This site poses a problem of mixed chemistry: small nonpolar patches lie among acidic and basic side chains on a largely helical surface, so a binder must cover the former while accommodating the latter. The target is a host cell attachment protein from Sphingopyxis sp. Root1497, possibly a single domain of it. All structures here are computed, so read every effect on binding as a prediction rather than a measurement.

Target sequence: MQLPHGAHVAVADGERFVLFRNDGDAAIINLVDAVSPEVETSNRSGASPEVRDLDERGHAAGVAALLNKRVLDNDIEKLLIVADPHTLGVMRGHYHGELEKRLIGEIAKTLTNADTAQIEQAISAA

The starting binder, a 68-residue minibinder with two helices joined by a loop: SKEERLVALEIQLTQQIMGALIDLYEEEIREKPNPRFQKYAIEQLAENYEKLIALLKEREEVIKKNRQ

The predicted pose of the binder on its target:
């Protein structure tokens, strides 16, 4: 896909979140770190599948709430979300209407450990 | 029981979401107050509070069912 200049890219999974901004243009994406507020995470080693699922859902809801805040503060004008299908599913239940208006797409991939070049390539290929 | 455990986990999740909303609200008032976000955060807290009440009632019903 083409990503407009200044668009934000949120990359998340069940434990992590990173926010980027496209400093390039729609043809040549150049992601730079945006200031990423911390989102509370819980990773209880040895936890049951139900507790792990709760922690991941709590993290996903927290990420969505943070993105809602950034959109409502007019800090994010256009937003792309990149996350695994489970995290995306939870986040969708928490989108504010203003976030929905500014959402340009979703990519259902786990890219929180990818470098920026890999993330740029995934967006271009989408 | 599994049903009791799952309802208890849903209660915990609701509380986590309310905590996150409170933290974001506090951050907002310290940095740059925005009435649109403040309204959103308060409305979401109220909605989650209603959900928590409903879950507590569901927990009571599940516990009563399991006494049989």

## Design 1: E10W, L24D, N34Y

Binder Glu10 forms a salt bridge with target Arg57, Leu24 rests against target Ala65, Leu66 and Lys69, and Asn34 hydrogen-bonds to target Asp73 and the Leu72 backbone. By the model's reckoning, this variant is a far weaker binder than the starting design. No reliable pose emerges. Each substitution changes the chemistry of a contact, so none can be singled out.

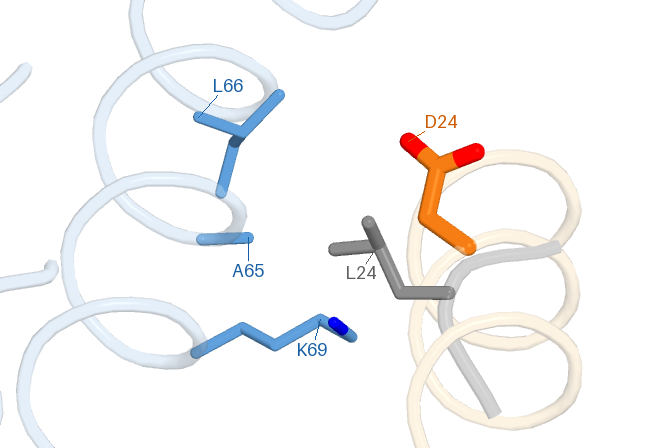
L24D overlaid on the earlier pose, with the old side chain gray, the new one orange and target Ala65, Leu66 and Lys69 blue. Only one of the repeated predictions is pictured each time, with dashes for its possible hydrogen bonds; only those that persist from model to model count as bonds in the text.

## Design 2: L24I

Consider L24I alone, in the first helix against target Ala65, Leu66 and Lys69, which is predicted to worsen binding. The binder has no dependable placement. Isoleucine is just as nonpolar as leucine but branches nearer the backbone, suggesting that shape matters here.

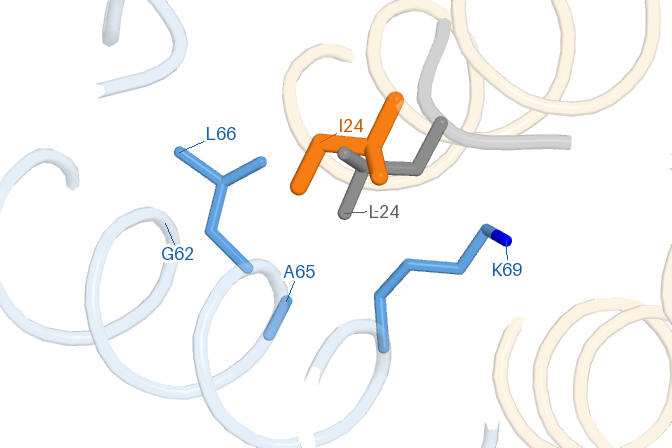
L24I with target Gly62, Ala65, Leu66 and Lys69.

## Design 3: E31D

Binder Glu31, late in the first helix, only grazes target Lys69. When it comes to E31D, predicted binding stays about where it was. The shorter aspartate makes no lasting contact, but there was probably little to lose.

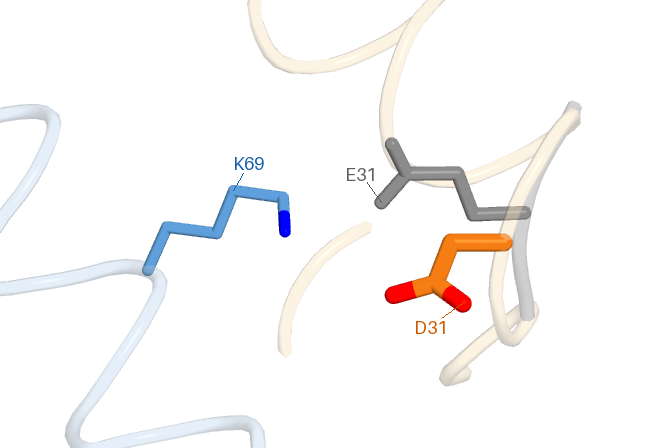
E31D with target Lys69.

## Design 4: E27D

One turn earlier, binder Glu27 also brushes target Lys69. If E27D is tested, it should come out roughly level with the running best. Aspartate keeps both the charge and the faint contact, which may suffice. The starting design remains the running best.

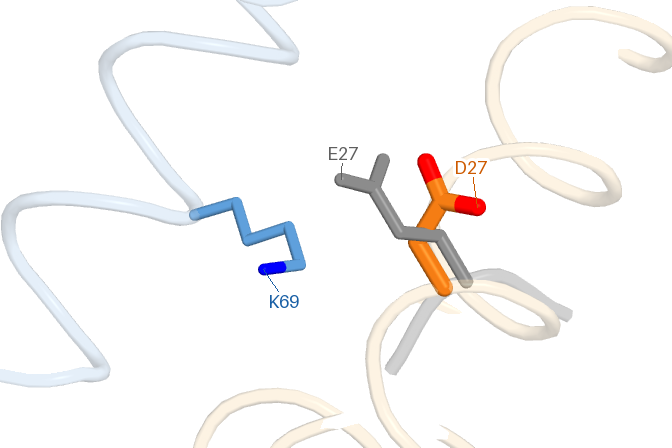
E27D with target Lys69.

## Design 5: R36K

Binder Arg36, in the second helix, pairs with target Glu98 but lies near the like-charged Arg102. By the model's reckoning, R36K binds about as well as the running best. Lysine just reaches target Leu72, while binder Leu6 gains packing against target Glu50. Losing an attraction and a repulsion together may cancel out.

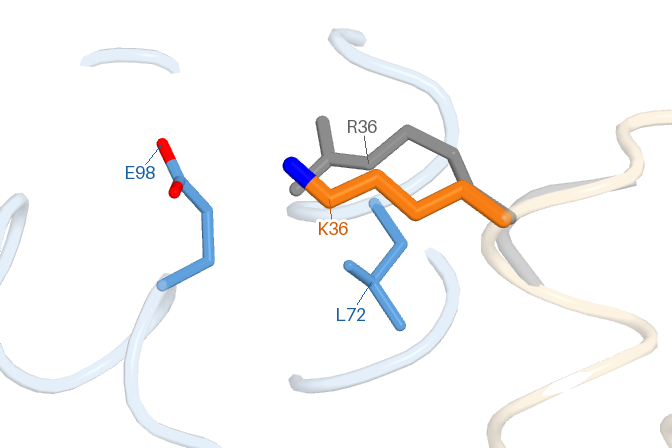
R36K with target Leu72 and Glu98.

## Design 6: E10Y, E27Q, E28V

Binder Glu10 pairs with target Arg57, Glu27 skims target Lys69, and Glu28 packs and pairs with that lysine, close to target Asp73. Consider these substitutions together, which are expected to worsen binding greatly. The model finds no convincing pose. Removing acids that face basic residues is a plausible cause, though their separate effects are unknown.

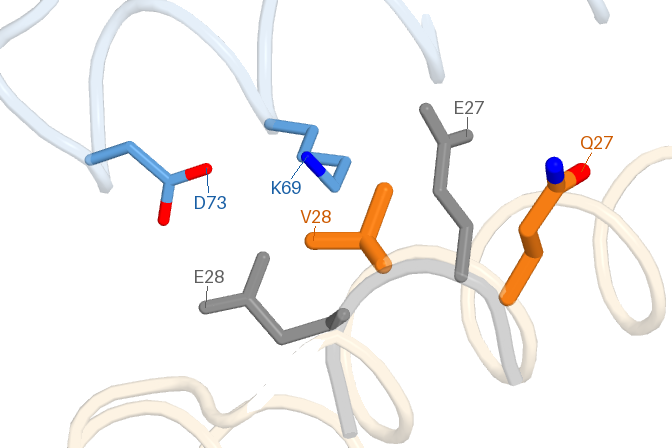
E28V and E27Q overlaid on the earlier pose, with target Lys69 and Asp73.

## Design 7: Q16R

Binder Gln16, midway along the first helix, lightly touches target Leu54, Asp55 and Gly58. With Q16R, predicted binding gets better. Arginine lays its long stem against Leu54 and forms a salt bridge with Asp55, apparently outweighing the nearby positive charge of target Arg44. This becomes the running best.

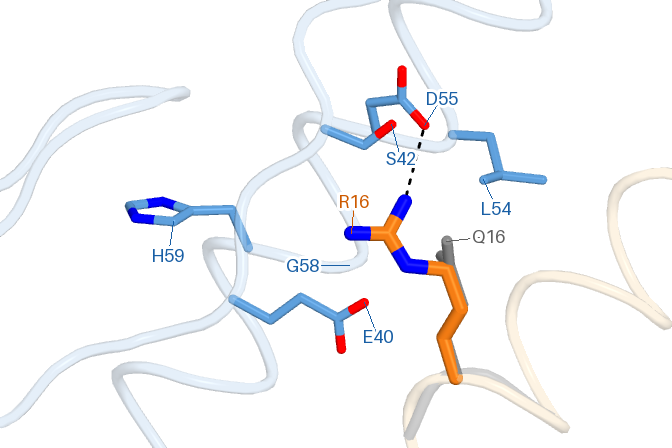
Q16R with target Glu40, Ser42, Leu54, Asp55, Gly58 and His59.

## Design 8: Q12I

Binder Gln12 lies against target Leu54. If Q12I is tested, it should come out far behind the running best. Isoleucine still meets Leu54, but the pose shifts. Binder Arg5 gains packing on target Glu50 and Leu54, and Gln15 on target Glu40. Meanwhile binder Leu9 loses Glu50, Leu13 loses Leu54, and Glu10 loses its salt bridge to Arg57, seemingly a poor exchange.

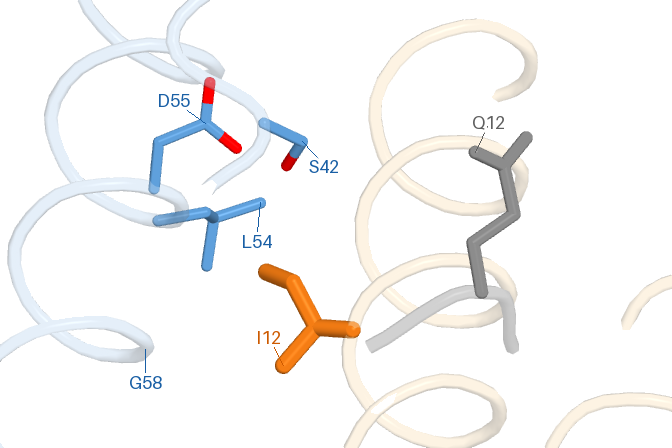
Q12I, with the old binder overlaid on the new pose, beside target Ser42, Leu54, Asp55 and Gly58.

## Design 9: Q12I, E28D, Q44A

Binder Gln12 contacts target Leu54, Glu28 packs and pairs with target Lys69 near Asp73, and Gln44, in the second helix, has no steady partner. By the model's reckoning, this variant is a far stronger binder than the running best, and all three substitutions carry forward.

Ile12 packs against Leu54, Asp28 keeps the salt bridge without the packing and stays near Asp73, and Ala44 has no lasting contact. Binder Leu24 loses target Leu66. These contacts do not explain the gain. Since Q12I alone fared poorly, its companions evidently matter, but neither can be credited individually.

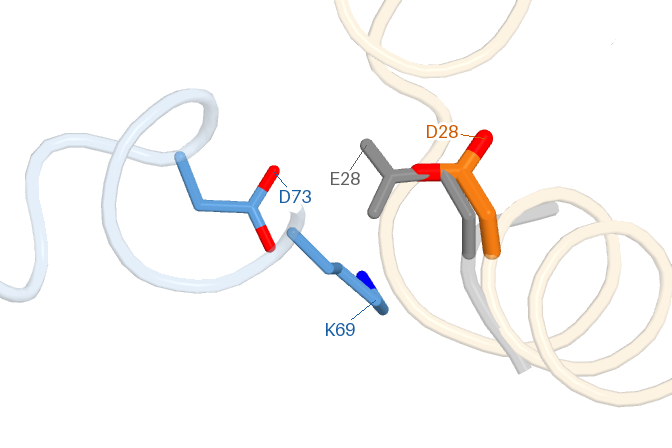
E28D with target Lys69 and Asp73.

## Design 10: E43D

Binder Glu43, in the second helix, makes no steady contact with the target. Consider E43D, which is predicted to worsen binding sharply. No trustworthy pose remains. Contacts offer no explanation, although aspartate favors helices less than glutamate does and might unsettle the binder itself.

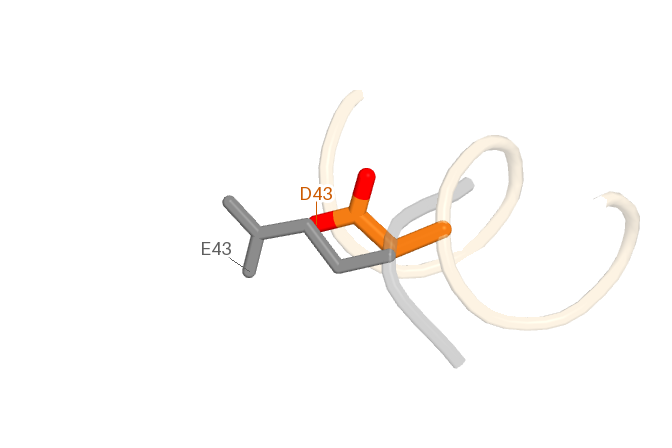
E43D, with no target residue close enough to draw.

## Design 11: L9P, L24K, Y40K

Binder Leu9 covers target Glu50 and Leu54, and Leu24 covers Ala65 and Lys69. Binder Tyr40 hydrogen-bonds to target Asn68 and packs against Asn68, Leu72 and His96. When it comes to this trio, predicted binding gets much worse. The binder cannot be placed with confidence. Proline may disrupt the first helix, and both lysines put charge where there was packing, so any of them could contribute.

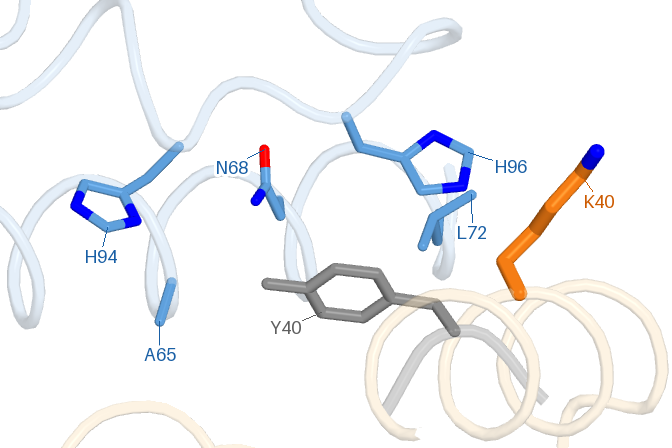
Y40K with target Ala65, Asn68, Leu72, His94 and His96.

## Design 12: Y40K

Here only binder Tyr40 changes, the second helix's contact with target Asn68, Leu72 and His96. If Y40K is tested, it should come out behind the running best. The binder adopts a different pose, in which lysine has no steady partner. A flexible, charged chain probably cannot replace a ring that both packs and hydrogen-bonds.

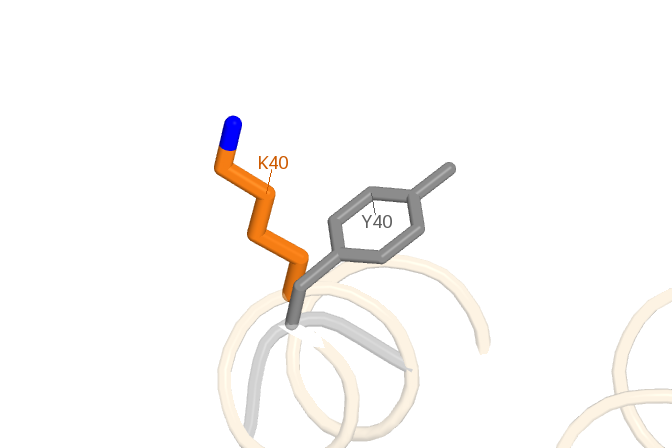
Y40K, with the old binder overlaid on the new pose and no target residue close enough to draw.

## Design 13: K65R

Binder Lys65, near the end of the second helix, has no persistent target contact. By the model's reckoning, K65R is about as good a binder as the running best. Arginine makes none either, as expected for a charge-preserving substitution away from the interface.

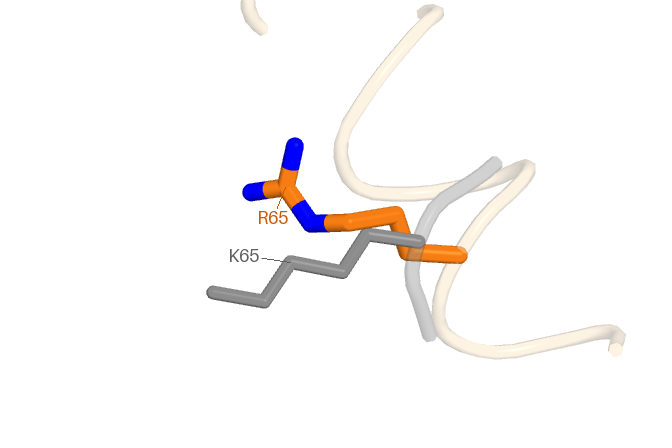
K65R, with no target residue close enough to draw.

## Design 14: E27Y

Consider E27Y, at the binder glutamate that grazes target Lys69, which is predicted to weaken binding severely. No credible pose is found. Since aspartate was tolerated earlier, the lost negative charge or the added bulk may be responsible.

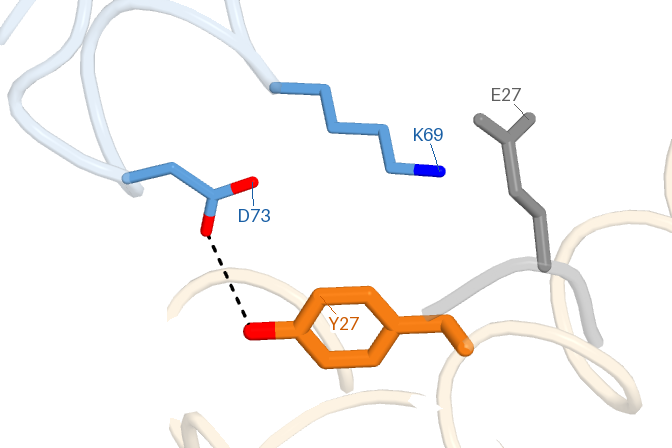
E27Y with target Lys69 and Asp73.

## Design 15: R5Y, I12Y, L13I

Binder Arg5 pairs with target Glu50, Ile12 packs against target Leu54, and Leu13 against Leu54 and Arg57. With these substitutions, predicted binding gets worse. The pose differs, and none of the new residues holds a contact. Reshaping the cluster around Leu54 may be the cause, but the effects cannot be separated.

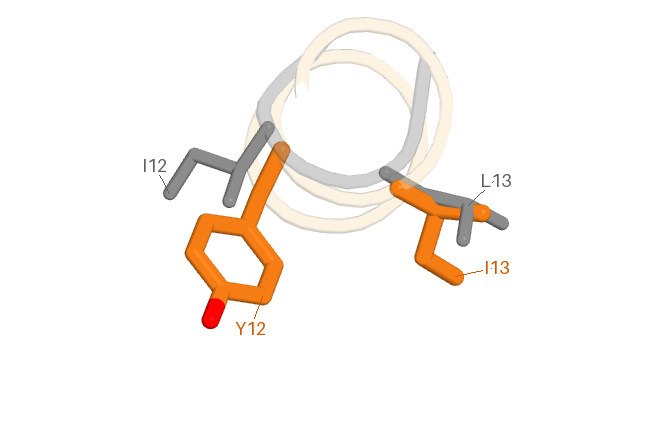
L13I and I12Y, with the old binder overlaid on the new pose and no target residue close enough to draw.

## Design 16: L6E

Binder Leu6, early in the first helix, makes only glancing contact with target Glu50. If L6E is tested, it should come out about level with the running best. Glutamate has no steady contact, so it probably avoids the like charge. Design 9 remains the running best.

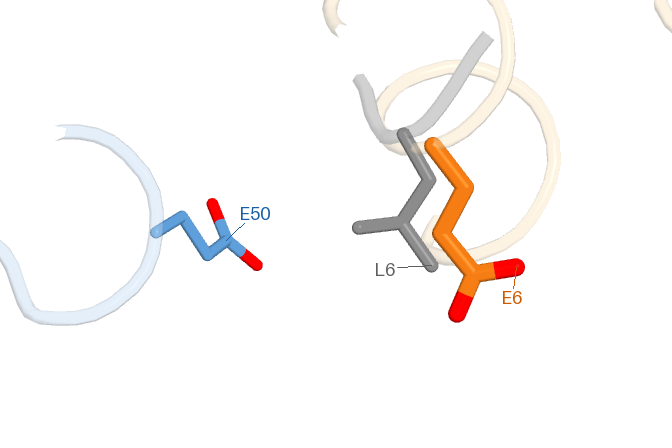
L6E with target Glu50.

## Design 17: L24Y

Binder Leu24 sits against target Ala65 and Lys69. By the model's reckoning, L24Y is a much weaker binder than the running best. Its placement becomes uncertain. Together with the isoleucine result, this suggests a spot that fits leucine's shape and tolerates neither a large ring nor altered branching.

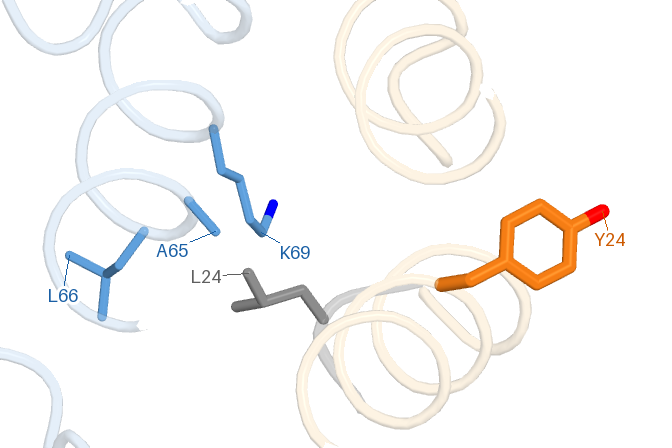
L24Y overlaid on the earlier pose, with target Ala65, Leu66 and Lys69.

## Design 18: F37M

Binder Phe37, early in the second helix, packs against target Lys69 and Leu72. Consider F37M, which is predicted to improve binding. Methionine keeps only the Lys69 contact, while binder Leu6 gains packing against target Glu50. A flexible side chain may let the binder seat better, though the contacts alone do not establish this. The substitution is kept.

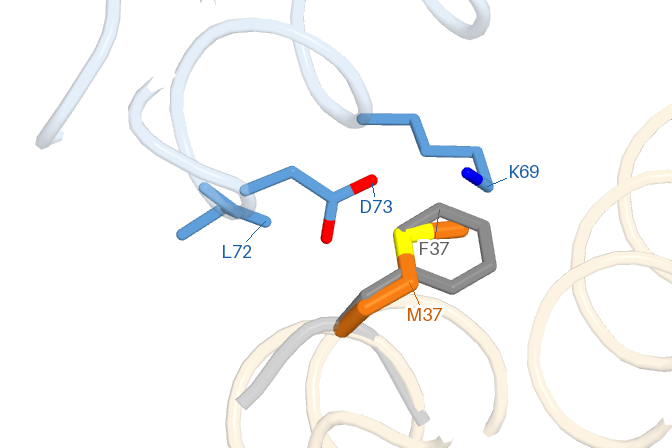
F37M with target Lys69, Leu72 and Asp73.

## What this target wants

Design 18 is the overall best, carrying Q12I, Q16R, E28D, F37M and Q44A. It has a confidently modeled interface and is predicted to bind far better than the start.

Final sequence: SKEERLVALEIILTQRIMGALIDLYEEDIREKPNPRMQKYAIEALAENYEKLIALLKEREEVIKKNRQ

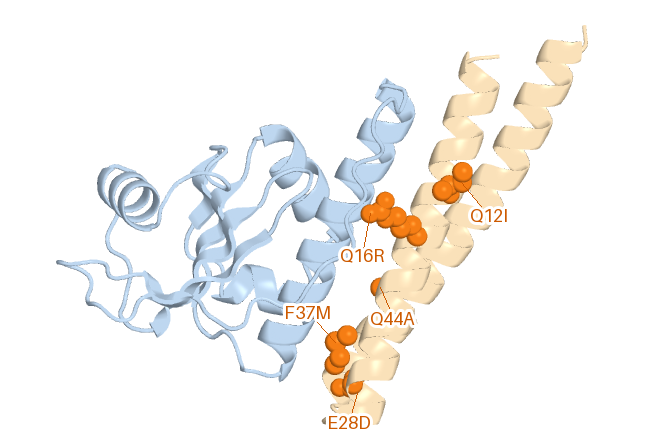
The final complex, with the target pale blue, the binder pale orange and side chains that differ from the start as orange spheres.

The predictions favor a nonpolar stripe along the first helix: binder Leu9, Ile12 and Leu13 around target Leu54, Ile17 on Ala61, and leucine specifically at position 24, against Ala65 and Lys69. Ile12 is supported only in company with E28D and Q44A.

Complementary charges flank this stripe. Binder Arg16 pairs with target Asp55, Glu10 with Arg57, and Glu27 with Lys69, taking over that salt bridge from Asp28 in the final model. Further along, binder Asn34 hydrogen-bonds to target Leu72 and Asp73, methionine is preferred to phenylalanine at position 37, and Tyr40 supplies a ring and hydrogen bond at target Asn68.

Binder positions 6, 31, 36 and 65 tolerate the substitutions tried. The predictions argue against reshaping Leu24, placing tyrosine at 27 or lysine at 40, and assuming that a conservative change without target contacts, such as E43D, is harmless.